# Supplementary Note: Side-Chain Swaps in a Three-Helix Minibinder Against a CheW-Like Domain

## The two chains and the site

The target was a CheW-like domain-containing protein from Erysipelotrichales; such domains are best known from bacterial chemotaxis signalling. The binder was a minibinder of 68 residues.

Target sequence: MSEMSAGKRYALELYNDDMTVLLPLSYIGSILPYRDMVFSDAHTVVYQERRLPCFYLEQVMSQTRKQNVFYAVLLQNEDIEAFLFVQKVCGIQELQEQCGKLPAYLQARLTYIQECHLLDQERLAYLLNIRVLLEQHGYDNEKGATYETGKRTY

Starting binder sequence: MKTNKEIAEEEGKEFLKKFGKGSKKAKKAVLKLVKNILKKLDPENDKQIYEQAKEFEKYVKKEIAKDN

Backbone model:
């Protein structure tokens, strides 16, 4: 079979301010240009007549600048619906079984990093725990999940 | 009881062995991550973690210097 095999993990590779980040592909709904986003306030966009929270990857990763944001990634599964704004979308990566955790003293503060990967034997990449990341930055899973089950008929 | 330096070196060595061995670029990526974390930590409220991260930073810098 030439299709993605069962049991293999895939992730969307993102790049933001010299950091390579991986998002599990199962969370990815859409990728849109950042400049097409319609904001209802600083933390909320209007998308398909719904109000969705939005987050800048550089802020959640403790980067200090909102520069060079070009893409909006819709994070979407049964519990989560939110936009993540990033500098660059690089493509889909098949995750290798060889991965590892950060040292415990770093992991204690970076709970939103699920594991680390070494892409192409030279590029350190961080697979994100999206639920933890969003919760730590204000996403309310209970309100979001309950609210988001109200799909639009369009 | 292990010191912060001992903890940082033990766990940091294993991490760099897996993610930094054979690649100066990968070690620099680790150093950047540690520097970003140090900016986020409060040395007074996160004293033990801060000290461990500082010791890890020193260790990564030494390992990068060996690649010259």
């Amino acid at each position: 079979m030439s299709e993605m095999s069962a049991g293999k993990r895939y992730a969307l590779e993102l790049y933001n301010d010299d950091m390579t980040v991986l998002l599990p592909l199962s969370y990815i709904g859409s990728i849109l240009p950042y400049r097409d986003m319609v904001f209802s306030d600083a933390h909320t966009v209007v998308y398909q007549e719904r109000r969705l929270p939005c987050f800048y990857l550089e802020q959640v990763m403790s980067q200090t600048r909102k520069q060079n944001v070009f893409y909006a990634v819709l994070l979407q599964n049964e519990d989560i619906e939110a936009f993540l704004f990033v500098q660059k979308v690089c493509g889909i990566q098949e995750l290798q079984e060889q991965c590892g955790k950060l040292p415990a003293y770093l992991q204690a503060r970076l709970t939103y990093i699920q594991e680390c990967h070494l892409l192409d034997q030279e590029r350190l990449a961080y697979l994100l725990n999206i639920r933890v990341l969003l919760e730590q930055h204000g996403y309310d899973n209970e309100k979001g999940a309950t609210y988001e089950t109200g799909k639009r008929t369009y | 009881m292990k010191t912060n330096k001992e903890i940082a070196e033990e766990e940091g060595k294993e991490f760099l062995k897996k993610f930094g061995k054979g690649s100066k670029k990968a070690k620099k990526a680790v150093l950047k991550l540690v520097k970003n974390i140090l900016k986020k930590l409060d040395p007074e409220n996160d004293k033990q973690i801060y000290e461990q991260a500082k010791e890890f930073e020193k260790y990564v810098k030494k390992e990068i210097a060996k690649d010259n």

All structures and outcomes here were computed; no effect described below has been checked at the bench.

The binder's three helices lay over a largely hydrophobic surface of the target. In the starting model, binder F15 and F19 on helix 1 covered the target's 99–103 loop and the strand residues C116, H117 and L124. Binder L33, at the middle of helix 2, sat among target L102, L110 and Y126. Binder F56 on helix 3 rested against target P103, Y105 and L106. Charged and polar contacts ringed this core: binder K32 paired with target D18, and binder D46 with target R109. The backbones of binder A8 and G12 both hydrogen-bonded to target Y105.

Each mutant below was compared with the parent, meaning the starting design plus any swaps already carried forward.

## Helix 1 and the R109 edge

The first mutant, E11N+F15I, was much less likely to bind than the parent, by the model, and was dropped. In the parent, the E11 side chain hydrogen-bonded to the backbone of target A104, while F15 lay against target K101, L102, P103 and C116. The mutant gave no reliable placement on the target, so its contacts could not be compared. One plausible reason is that isoleucine lacks the flat aromatic ring that had covered this surface, but the two swaps were made together and their shares cannot be separated.

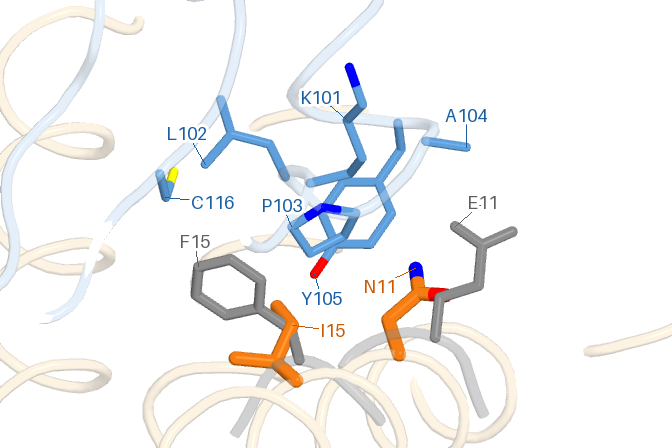
Close-up of F15I and E11N, with the old side chains in gray, the new ones in orange and target residues K101, L102, P103, A104, Y105 and C116 in blue. In every panel, a dashed line is a polar contact in that particular model; the text follows the consensus of the predictions, so the two can differ.

I49M, on helix 3, scored about level with the parent, which was kept. I49 had rested on target R109; M49 touched both A108 and R109. Elsewhere, binder K32 lost its hydrogen bond to the backbone of target D17. The small gain and the small loss may have offset each other.

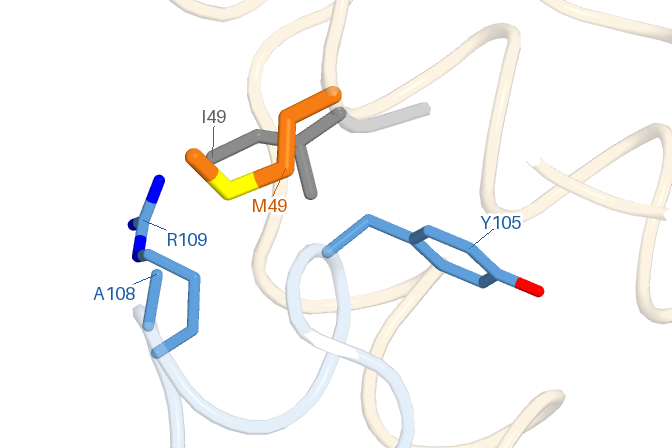
Close-up of I49M beside target residues Y105, A108 and R109.

## Helix 2, from its far end to its middle

V30I+K40E came out ahead of the parent in the prediction and became the new parent. At position 30, valine had made only marginal contact with target L124, whereas the larger isoleucine packed against it. At position 40, near the end of helix 2, lysine had only grazed target V60 and Y112; the glutamate hydrogen-bonded to target S62 and lay against it. Binder I37 lost its contact with target L106. Added hydrophobic bulk at 30 and a new polar contact at 40 could each have helped, and this mutant does not say which mattered more.

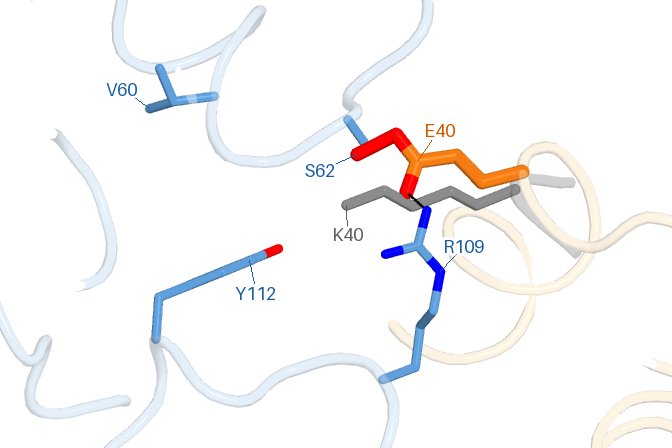
Close-up of K40E, with target residues V60, S62, R109 and Y112.

The next mutant, A8V+E40K, scored far below the parent and was not carried forward. V8 kept both the backbone hydrogen bond to target Y105 and the packing against it. K40 gave up the contacts with target S62 and instead hydrogen-bonded to the backbone of V60 and M61. Placing a positive charge in the neighbourhood of target R109 may have been unfavorable, though the contacts do not account for so large a drop, and A8V may have contributed.

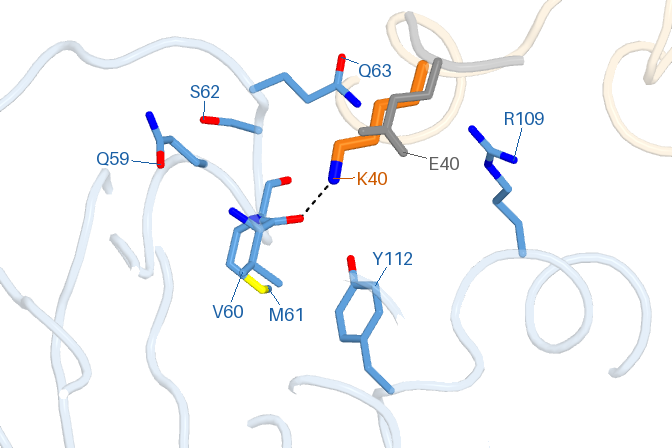
Close-up of E40K, with target residues Q59, V60, M61, S62, Q63, R109 and Y112.

With L33W, the predicted effect was strongly negative, and the parent stayed in place. L33 had packed among target L102, L110, I113 and Y126. The tryptophan mutant had no dependable modelled pose, which leaves no new contacts to read. The likeliest inference is one of size: the indole was probably too large for a space that held leucine.

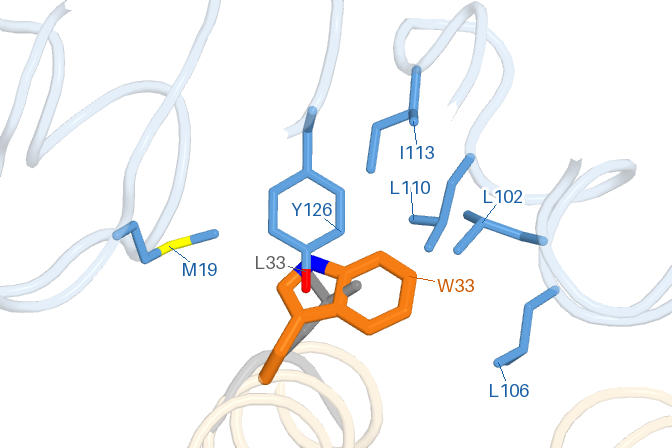
Close-up of L33W, with target residues M19, L102, L106, L110, I113 and Y126.

I30M made almost no difference to the prediction, and the parent was retained. Both side chains packed against target L124. Around the swap, binder A29 gained contact with L124, K32 with M19 and I37 with L106, yet these additions brought no clear benefit. Isoleucine and methionine are both sizeable and hydrophobic, which may be why they were interchangeable here.

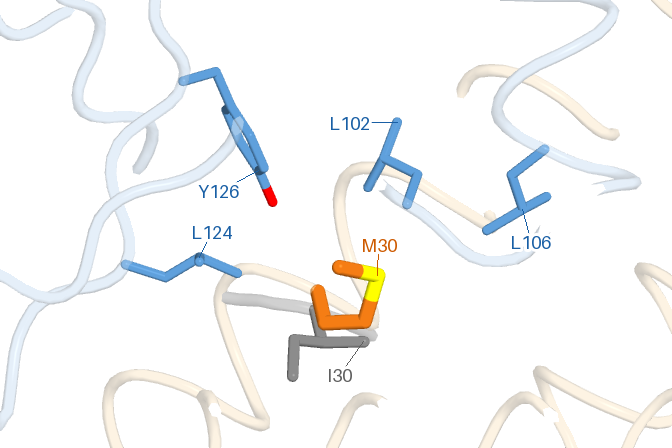
Close-up of I30M, with target residues L102, L106, L124 and Y126.

## Helix 1 against the 99–105 stretch

F19W was far less likely to bind than the parent, by the model, and went no further. In the parent, F19 sat against target G100, C116, H117 and L124. The mutant could not be placed on the target with any confidence. Since tryptophan is also aromatic, its extra bulk is the more likely problem.

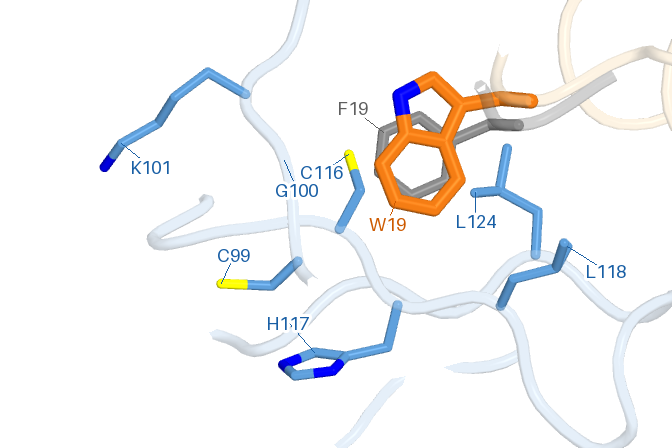
Close-up of F19W, with target residues C99, G100, K101, C116, H117, L118 and L124.

I7F, near the start of the same helix, fell behind the parent in the prediction and was set aside. Isoleucine and phenylalanine both packed against target Y105, and binder I37 even picked up contact with target L106. The listed contacts therefore do not explain the decline.

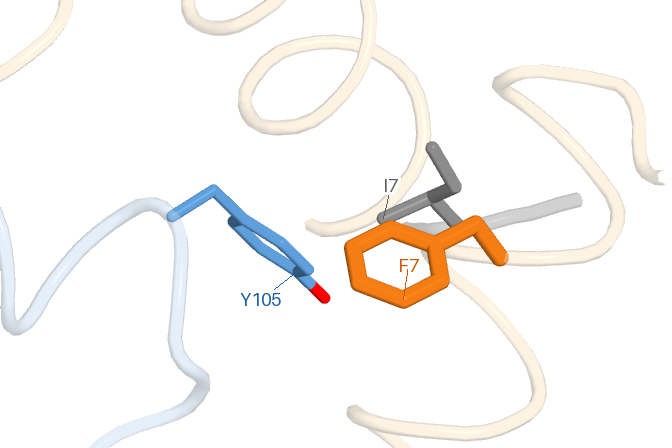
Close-up of I7F beside target residue Y105.

## The middle of helix 2

N36S was neither better nor worse than the parent to any clear degree, so the parent stood. N36 had made only glancing contact with target M19, M61, S62 and Q63, and S36 made no lasting contact at all. With so little at stake in the original side chain, little was probably lost; binder I37 also gained contact with target L106.

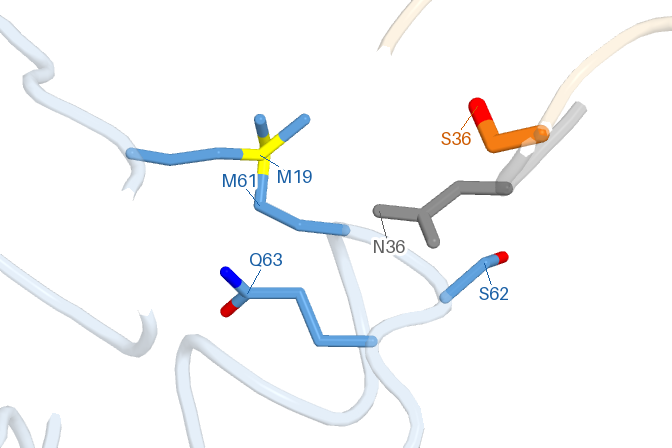
Close-up of N36S, with target residues M19, M61, S62 and Q63.

In F15L+L33M, the modelled interface deteriorated, and the parent was kept. L15 only grazed target G100 and K101, where F15 had covered K101, L102, P103 and C116. M33 held on to L102 and Y126 and reached L124, but lost L110 and I113. The whole binder also shifted: A8 lost its backbone hydrogen bond to target Y105 and its packing there, and L41 left R109. New contacts from binder K25 to E122, I37 to L106 and I49 to R109 did not make up the difference. Leucine's lack of an aromatic ring may have weakened the helix 1 contact, but the paired swaps prevent a firm assignment.

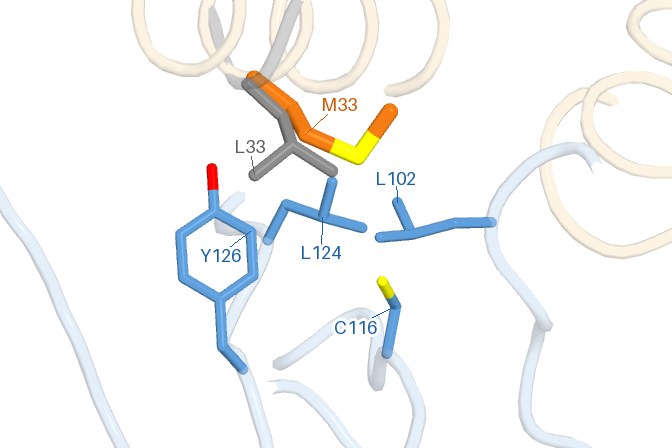
Close-up of L33M, with the old binder laid onto the new pose and target residues L102, C116, L124 and Y126 drawn.

L33F, a single swap, also scored below the parent and was rejected. F33 stayed against target L102, I113 and Y126 and added M19, but lost L110. The larger ring was accommodated, though perhaps less comfortably than leucine.

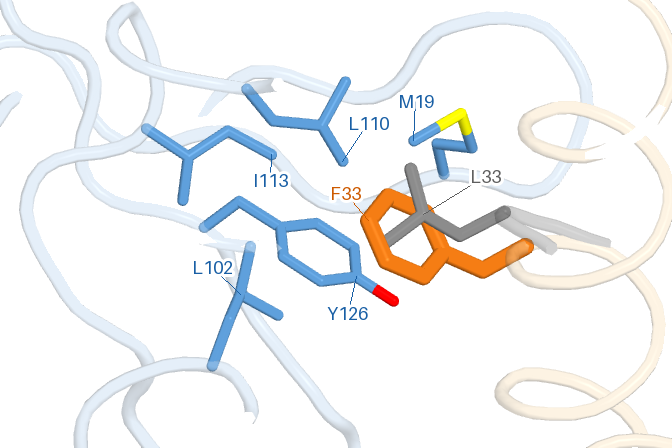
Close-up of L33F, with target residues M19, L102, L110, I113 and Y126.

## Helix 3 and the L106 patch

F56V left the mutant much less likely to bind, by the model, and the parent was unchanged. F56 had packed against target Y105 and L106. With valine, no trustworthy pose emerged. Valine is smaller and has no aromatic ring, so it probably could not fill the same space beside Y105.

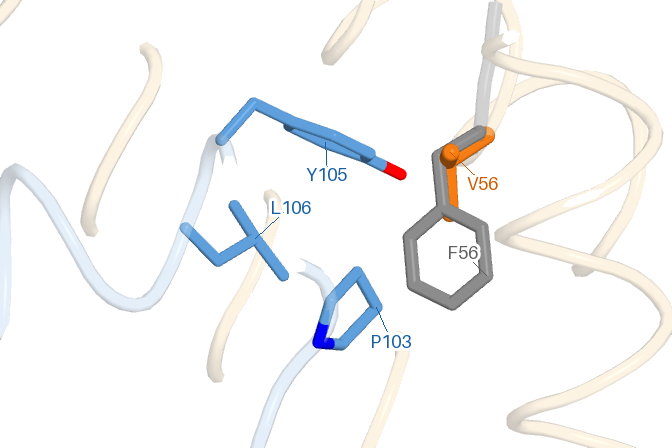
Close-up of F56V, with target residues P103, Y105 and L106.

For I37T, on helix 2, the predicted effect was positive, and the swap was carried forward. I37 had lain against target R109 and L110; T37 contacted L106 and R109, while binder V34 gained contact with L106. A smaller, partly polar side chain may suit a position bordering the charged R109.

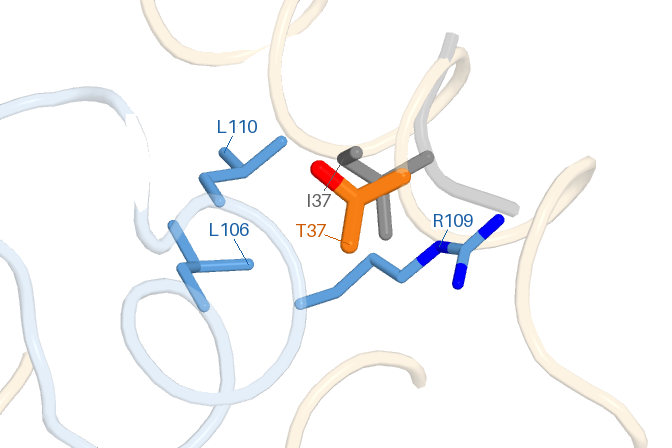
Close-up of I37T, with target residues L106, R109 and L110.

## The first loop and the hydrophobic core

S23N, in the loop between helices 1 and 2, improved the modelled interface and joined the parent. The side chains of S23 and N23 both hydrogen-bonded to the backbone of target E122, although the serine's packing against that residue was lost. Nearby, binder K25 formed a salt bridge with E122. That pairing of opposite charges may account for the gain.

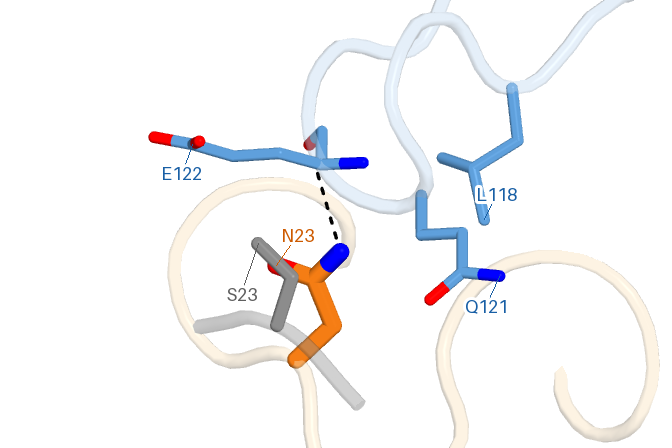
Close-up of S23N, with target residues L118, Q121 and E122.

I30V+F56M came out far behind the parent in the prediction and was discarded. V30 made only slight contact with target L124 and Y126, where I30 had packed against L124. M56 kept Y105 but lost P103 and L106. Binder F15 gained L124 and N36 gained S62, without rescuing the score. Both swaps reduced hydrophobic cover, and either or both could be responsible.

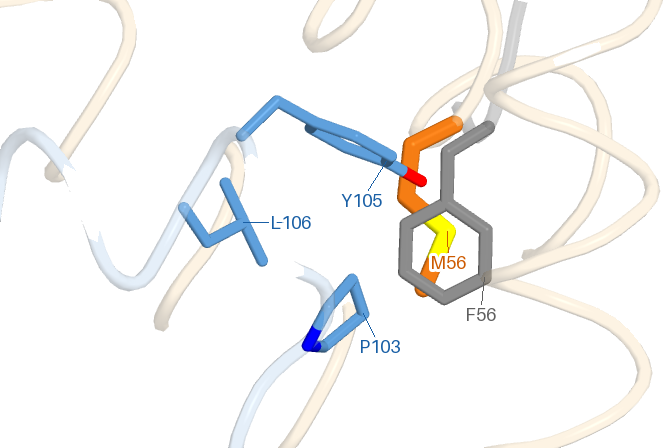
Close-up of F56M, with target residues P103, Y105 and L106.

L33A was likewise predicted to be much weaker, and the parent remained. A33 touched target L124 and Y126 but no longer reached L102 or L110. The backbone hydrogen bonds from binder A8 and G12 to target Y105 disappeared, and the N23 side chain switched its hydrogen bond from the backbone of E122 to that of Q121. Binder K25 packed against E122 and N36 against M19. Alanine was probably too small to fill the space that leucine had occupied.

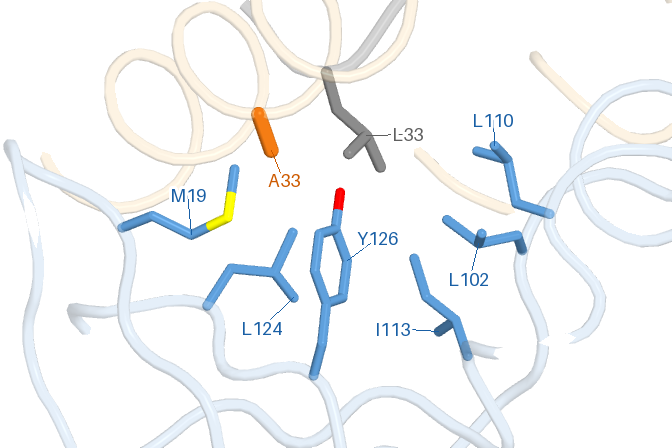
Close-up of L33A, with target residues M19, L102, L110, I113, L124 and Y126.

## The final complex

The overall best design was the last parent, carrying S23N+V30I+I37T+K40E. It scored far above the starting design.

Final binder sequence: MKTNKEIAEEEGKEFLKKFGKGNKKAKKAILKLVKNTLKELDPENDKQIYEQAKEFEKYVKKEIAKDN

In its confident modelled complex, binder E40 formed a salt bridge with target R109, K25 paired with E122, and K32 paired with D17 and D18. F15, F19, L33 and F56 still formed the hydrophobic core.

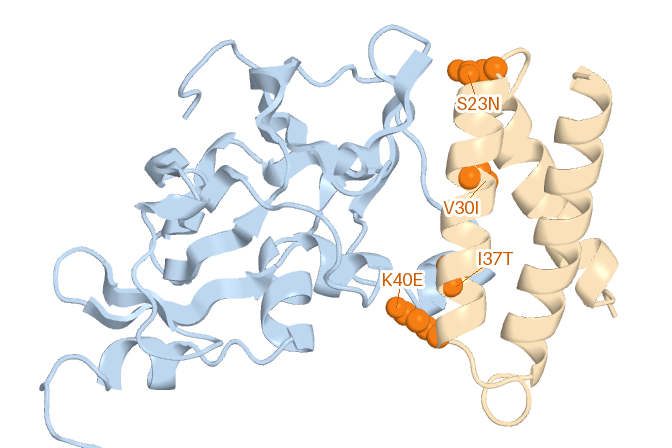
The whole final complex, with the target in pale blue, the binder in pale orange and the side chains that differ from the start shown as orange spheres.

## What this target wants from a binder

The predictions favor a leucine at position 33, set among target L102, L110 and Y126. Tryptophan, phenylalanine and alanine each scored lower there on their own, as did methionine alongside F15L, so both overfilling and underfilling look risky.

They also favor phenylalanine at 19 and 56. Tryptophan at 19 and valine at 56 were each strongly disfavored alone; methionine at 56 also fared badly, but only together with I30V. Phenylalanine at 15 looks similarly valuable, though its replacements were tested only in company with other swaps.

At position 30, facing target L124, isoleucine and methionine scored alike; the evidence against valine comes only from paired swaps. Position 37, beside R109, favored threonine over isoleucine.

Around the rim, the predictions favor charges that complement the target: lysines near D17, D18 and E122, and, more tentatively, a glutamate at 40 near R109. Asparagine at 23 was preferred to serine. Position 36 mattered little when changed to serine, and extra contacts alone were no guarantee of a better score.